Student: The target is a bacterial TrmH family RNA methyltransferase: MKSWPEKHPERIAIVDNIRSLHNVGAIFRTADGAGFGGVILCGITAQPPRAEIRKSALGAEEFVPWKYVQKTQDAIASLRRDGYQIIALECTEHSQPLDGFHPVDKIALVIGNEYYGISNEILDICDEIRHLPMRGEKISLNVSVAFGIAAYELAKHYDQKESPQRNEI

The starting minibinder is: MSKELIKELRELVEELKKNNGDYSDVFEAMEDLLESANINTVEDLDEFIEELIDAGFSREEMRVLGKIFEKGYRILIEMEESQ

Computed backbone of the complex, before any changes:
């Protein structure tokens, strides 16, 4: 089992009860690409190694640190103690659009089951609930697609903190 | 096996209904649907859930039912991995 990093990465994905191994692999690939430094796999979520995870992850599960935690609540509590802001990616009556959200230095992004999303018990212990606006007939996106959009949007805020612009020369 | 799984899921539905009065009609519908359900594999549970979505259960209703589905998946996955 790959060990969890000693340094606290700025961005962690909490994978809350995702059913599809294809989606798990896509999440690893996206986490690698968007600069998430850790993935916590919770509950029914499958763990590497699995052939179906590797097929979509293309090996990213070997680069992105990950661990398994049986209860998502415990993963959230642990990260909160370590200073992470907990953000649920879910559309509810009370959620706000992700657009315009300004993250703090350390965040954990919770992504939920393909069919039923993130439970109200989990949402109740998150600091923020953010959604991607839906403008058509469908009420949600595939979870790995939603994660990709959110992860890259969030990455913009961390790129500005780490990489001075060319006008510094 | 289906009977034992269904019994456990129905017990959880009763517990959740007591604690979620605003959604009692959703839980009552689930009680009725579980009465005739035949769920023996993870794929059977996938199909059961997909039929609920096709029948028009909202995202909110599916979220409220989420712990029931999670328990079902957990039991079925553990059984398949122990074989």

Tutor: All structures and binding effects here are computed, and only experiments could confirm them.

Student: I'm worried that V42P, E43D, I49A and E70L together might wreck binding. Should I be?

Tutor: No, they are predicted to enhance it, and this design becomes the current lead. In binder helix 3, D43 forms a salt bridge with target R19, which E43 only grazed. P42 mostly withdraws from R19, and A49 touches target Y116 as well as Y115. In helix 4, L70 keeps glutamate's contact with target N17 and adds N113. No single replacement can take the credit.

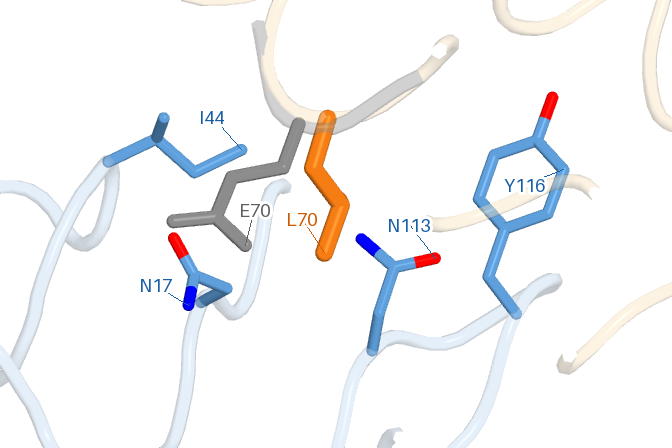
E70L is shown near target N17, I44, N113 and Y116, with the old side chain gray, the new one orange and target residues blue. The close-ups each come from a single predicted structure, whose polar contacts are dashed; some don't hold up in repeat predictions, and the text doesn't count them.

Student: Is A49E likely to hurt the interaction?

Tutor: Yes, it likely hurts badly. E49 gains a salt bridge with target R19 and a hydrogen bond to Y116, but binder D43 loses its own bridge to R19. The acids may compete, and burying a charge against tyrosines is probably costly. A49 stays.

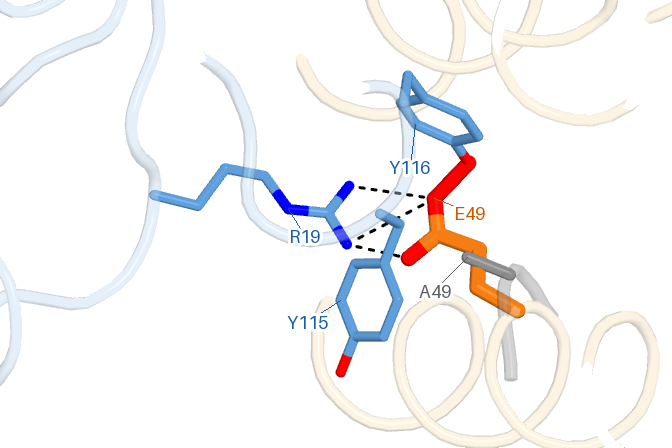
A49E is shown with target R19, Y115 and Y116.

Student: Should K67P be avoided?

Tutor: Not necessarily; it is predicted to be about neutral. This helix 4 position trades a salt bridge with target E121 for packing against S119, and the two may cancel. The current lead is unchanged.

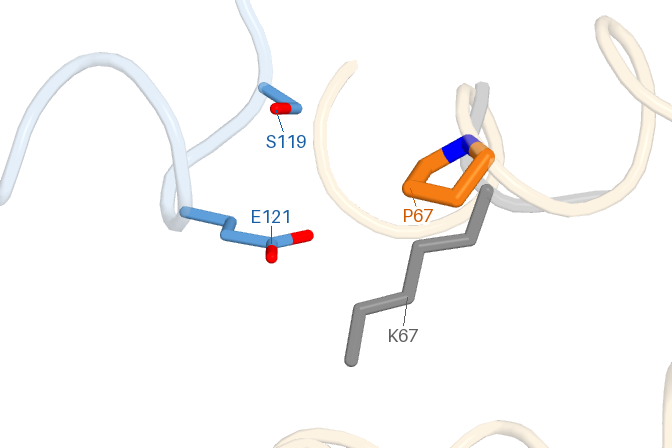
K67P is shown with target S119 and E121.

Student: Is A49L a gain-of-affinity replacement?

Tutor: Yes, predicted affinity improves, making this the current lead. L49 rests on target Y115 and gives up alanine's contact with Y116. Binder I53 now also meets Y115, and L70 shifts from target N113 to I44. Leucine plausibly gives the aromatic ring a fuller nonpolar surface to lie against.

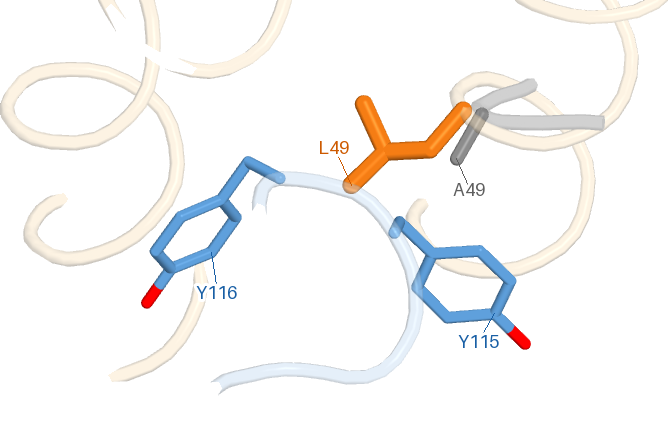
A49L is shown with target Y115 and Y116.

Student: Is D46W better, worse or the same as the current lead?

Tutor: Far worse in the prediction, so it is dropped. D46, in helix 3, pairs with target R19 and lies against Y115. Tryptophan removes the charge and adds bulk, either of which could explain why no reliable bound structure emerges.

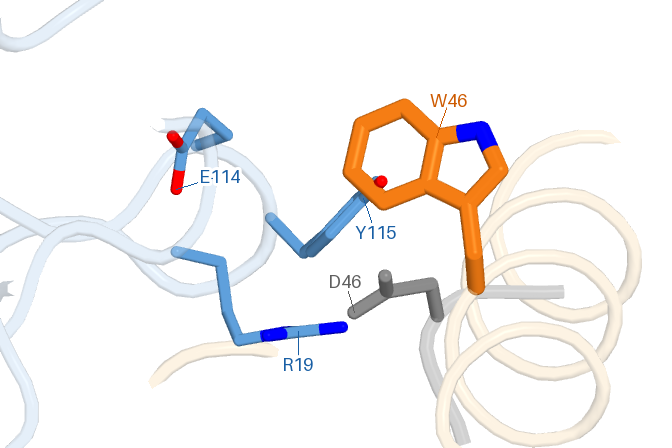
D46W is overlaid on the earlier design's pose, with target R19, E114 and Y115.

Student: Should I worry about combining D43L, M62R, K67E and F69W?

Tutor: Yes, predicted binding worsens sharply, and the design is discarded. The complex is too uncertain to read new contacts from. The replacements remove D43's bridge to target R19, alter M62 and F69, which pack from helix 4 against target Y116, and put an acid near target E121. Any of these could contribute.

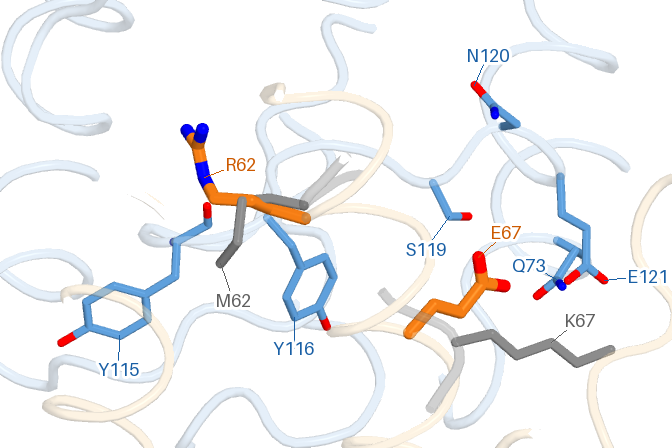
K67E and M62R are overlaid on the earlier design's pose, with target Q73, Y115, Y116, S119, N120 and E121.

Student: Would P42Q, D46L, L49Y and R63H harm the interaction?

Tutor: Yes, severely by the prediction, with no dependable binding arrangement, so the current lead stands. D46's salt bridge goes and L49's packing partner, target Y115, faces a bulkier residue. Histidine is also much shorter than R63, which reaches from helix 4 along target T92, I118, S119 and N120, hydrogen bonding to the last. The blame can't be divided.

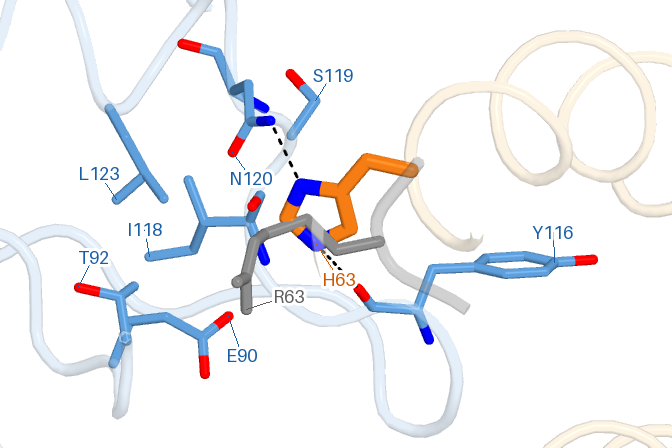
R63H is shown with target E90, T92, Y116, I118, S119, N120 and L123.

Student: Is E50K one to avoid?

Tutor: Not necessarily; modelled binding is about the same. This helix 3 position loses its hydrogen bond to target Y115 but still packs against the ring. That suggests the packing matters more than the bond or the charge. E50 is retained.

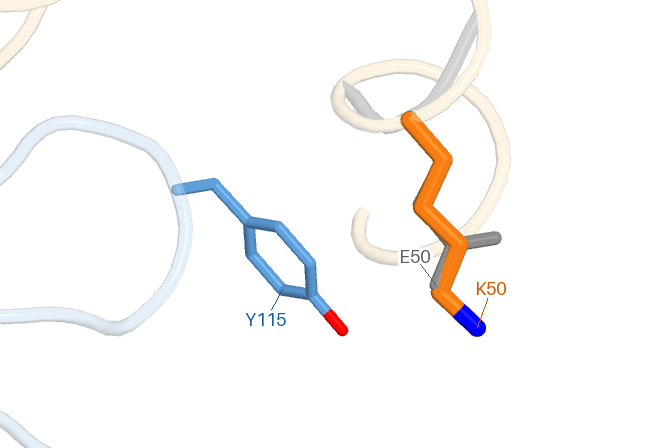
E50K is shown with target Y115.

Student: Does E8A raise affinity?

Tutor: No, predicted affinity is essentially unchanged, and it isn't adopted. Position 8 is in binder helix 1, where neither side chain makes lasting contact with the target.

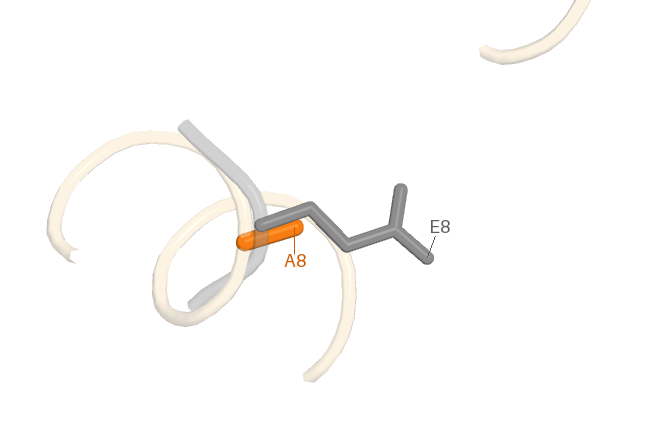
E8A is shown with no target residue near enough to draw.

Student: How does a design with P42Y, L49I, M62R and R63V compare with the current lead?

Tutor: It is predicted to be far worse and is set aside, with no trustworthy placement on the target. Arginine puts a charge where M62 nestles against target Y115 and Y116, and valine lacks R63's reach and its hydrogen bond to target N120. Both are plausible causes, though neither is isolated.

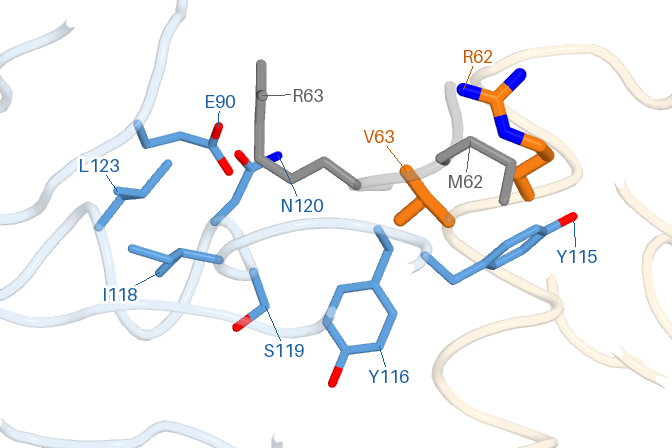
R63V and M62R are shown with target E90, Y115, Y116, I118, S119, N120 and L123.

Student: I'm concerned G66V might damage binding. Does it?

Tutor: Yes, binding is predicted to worsen, so G66 stays. Glycine, in helix 4, just brushes target Y116, whereas valine presses on Y116 and S119. Binder R63 gains a salt bridge with target E90 but loses T92 and its hydrogen bond to N120. The added bulk may keep the helix from settling closely.

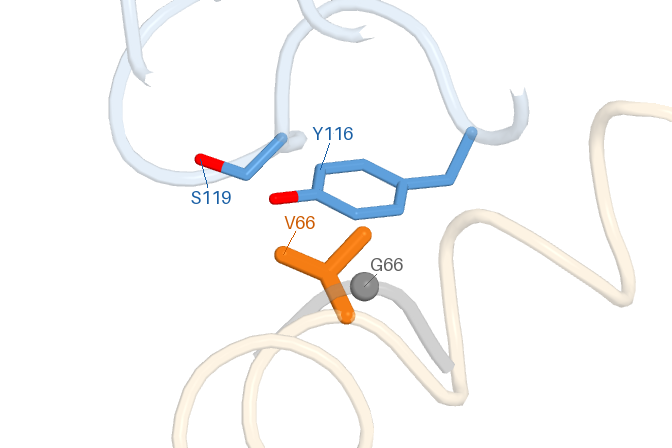
G66V is shown with target Y116 and S119.

Student: Are P42E, D46A, R63K and L70V likely to hurt?

Tutor: Yes, a large loss is predicted, with no credible complex, and none is kept. Alanine can't bridge to target R19, lysine lacks arginine's broad hydrogen-bonding tip, and valine has less reach than L70 toward target N17 and I44. Their separate effects are unknown.

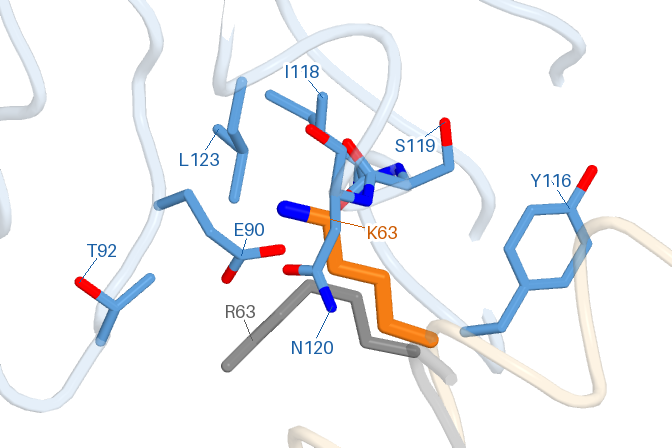
R63K is overlaid on the earlier design's pose, with target E90, T92, Y116, I118, S119, N120 and L123.

Student: Should I steer clear of M1L, D22S, L49I and S58T together?

Tutor: Yes, predicted binding drops, and the current lead holds. Positions 1, 22 and 58 lie in binder loops, with no persistent target contact before or after. I49 still touches target Y115, but binder M62 loses that ring, R63 loses its hydrogen bond to target N120, and binder E60 sits near the like-charged target E93. Isoleucine's branching may fit less well, though the loop replacements could also matter.

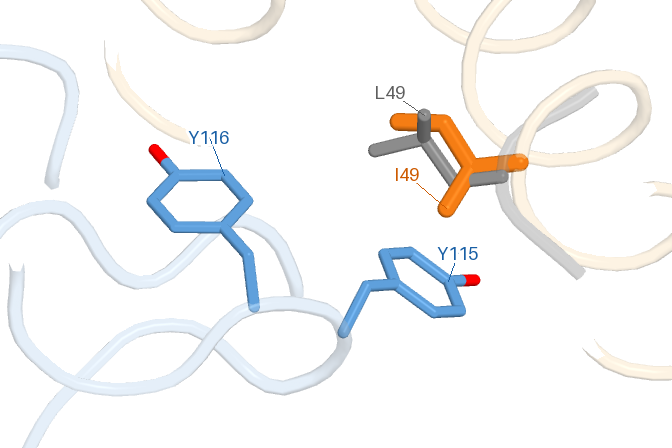
L49I is shown with target Y115 and Y116.

Student: Does R59W gain affinity?

Tutor: No, it greatly reduces predicted affinity and is rejected. R59, in helix 4, forms a salt bridge with target E90. A bulky, neutral ring cannot make that pairing, which may be why the binder finds no convincing position.

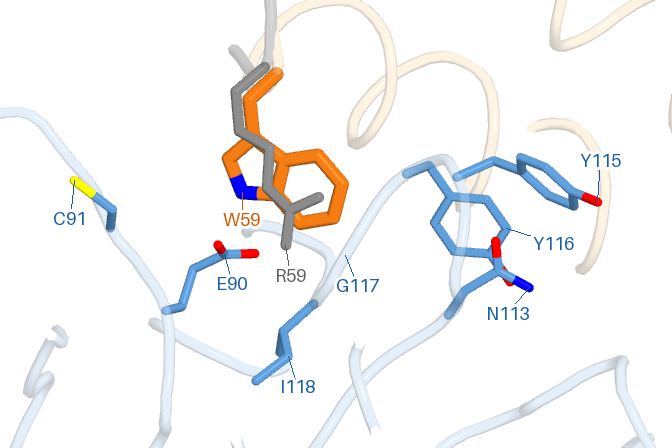
R59W is overlaid on the earlier design's pose, with target E90, C91, N113, Y115, Y116, G117 and I118.

Student: Is D46L alone better, worse or the same?

Tutor: Far worse, as computed, and again the complex is unreliable. Leucine is much nearer aspartate's size than tryptophan is, so the shared problem is probably the lost salt bridge with target R19. D46 stays.

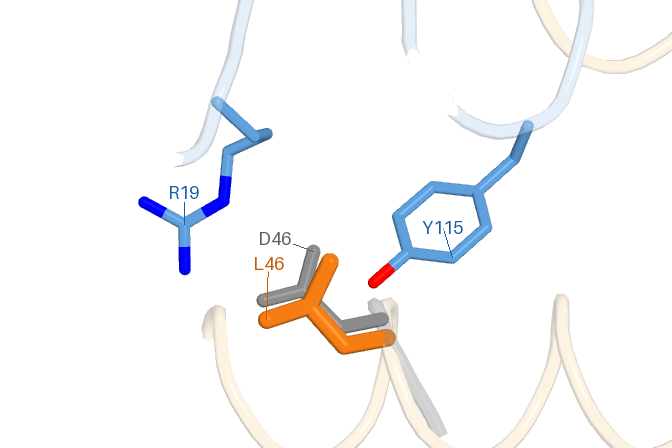
D46L is overlaid on the earlier design's pose, with target R19 and Y115.

Student: Should I be worried about K67P now that the current lead has L49?

Tutor: No, here it is predicted to enhance binding, and this design becomes the current lead. P67 again packs against target S119, but the lysine it replaces now hardly reaches target E121. With no salt bridge to surrender, the same packing plausibly becomes a net gain.

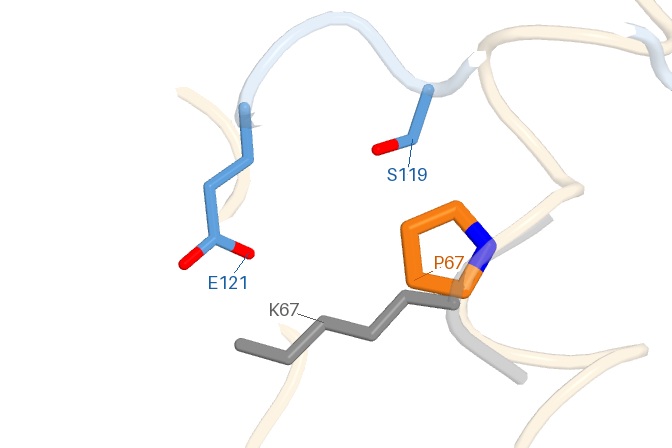
K67P is shown with target S119 and E121.

Student: Would F69L weaken the interaction?

Tutor: Yes, it likely weakens it greatly, so F69 remains. Phenylalanine lies against target Y116, while leucine makes no stable target contact. Binder E50's hydrogen bond and M62's packing, both with target Y115, also disappear. The aromatic ring seems to help seat the binder against both tyrosines.

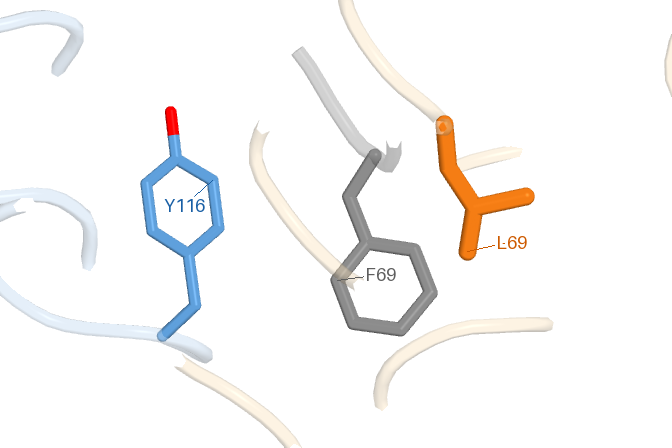
F69L is shown with target Y116.

Student: Should P42G be avoided?

Tutor: Yes, predicted binding falls steeply, and P42 is kept. Proline scarcely touches target R19, and glycine adds a backbone hydrogen bond to it. However, binder D43 loses its bridge to R19, E50 its hydrogen bond to target Y115, and M62 its contact with that ring. Glycine's flexibility may loosen this end of helix 3.

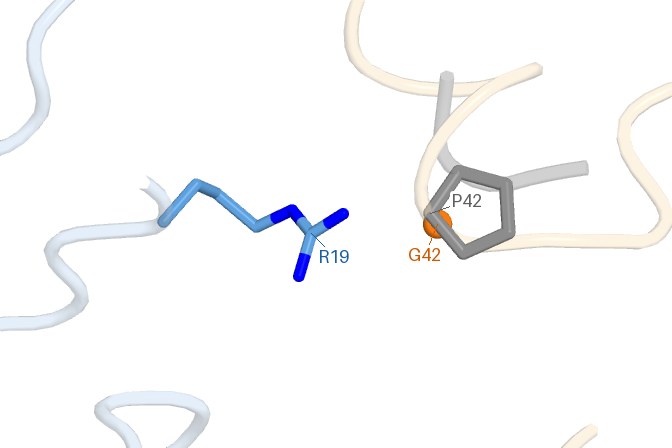
P42G is shown with target R19.

Student: Which design is best overall?

Tutor: The one carrying V42P, E43D, I49L, K67P and E70L. It is predicted to bind far better than the start, with a confidently modelled interface. Its sequence is: MSKELIKELRELVEELKKNNGDYSDVFEAMEDLLESANINTPDDLDEFLEELIDAGFSREEMRVLGPIFLKGYRILIEMEESQ

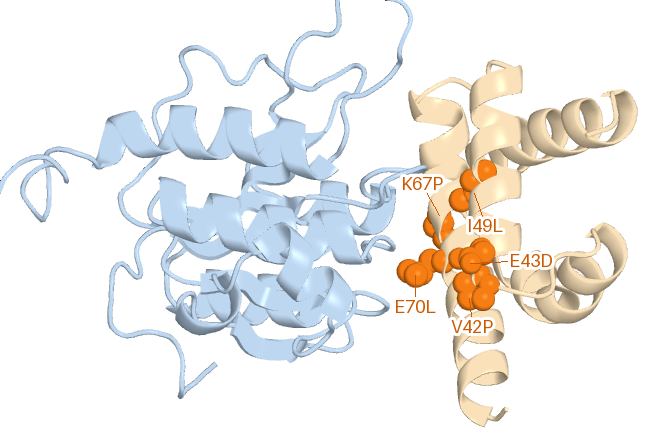
The whole final complex shows the target in pale blue, the binder in pale orange and side chains differing from the start as orange spheres.

Student: What does this target want from a binder?

Tutor: The predictions favor helices 3 and 4 gripping target Y115 and Y116, flanked by salt bridges. On the binder, that means leucine at 49 and an aromatic ring at 69, supported by I53 and M62, while 50 tolerates either glutamate or lysine. Target R19 calls for aspartate at 46, joined by D43, and target E90 for arginine at 59.

Binder R63 and P67 cover the stretch around target S119, and L70, Y73 and I77 cover target I44, although of these only P67 is tested alone. The predictions disfavor uncharged replacements for D46 or R59, glutamate at 49, valine's bulk at 66, leucine at 69 and glycine at 42. A new contact can come with weaker predicted binding when established ones are lost alongside it.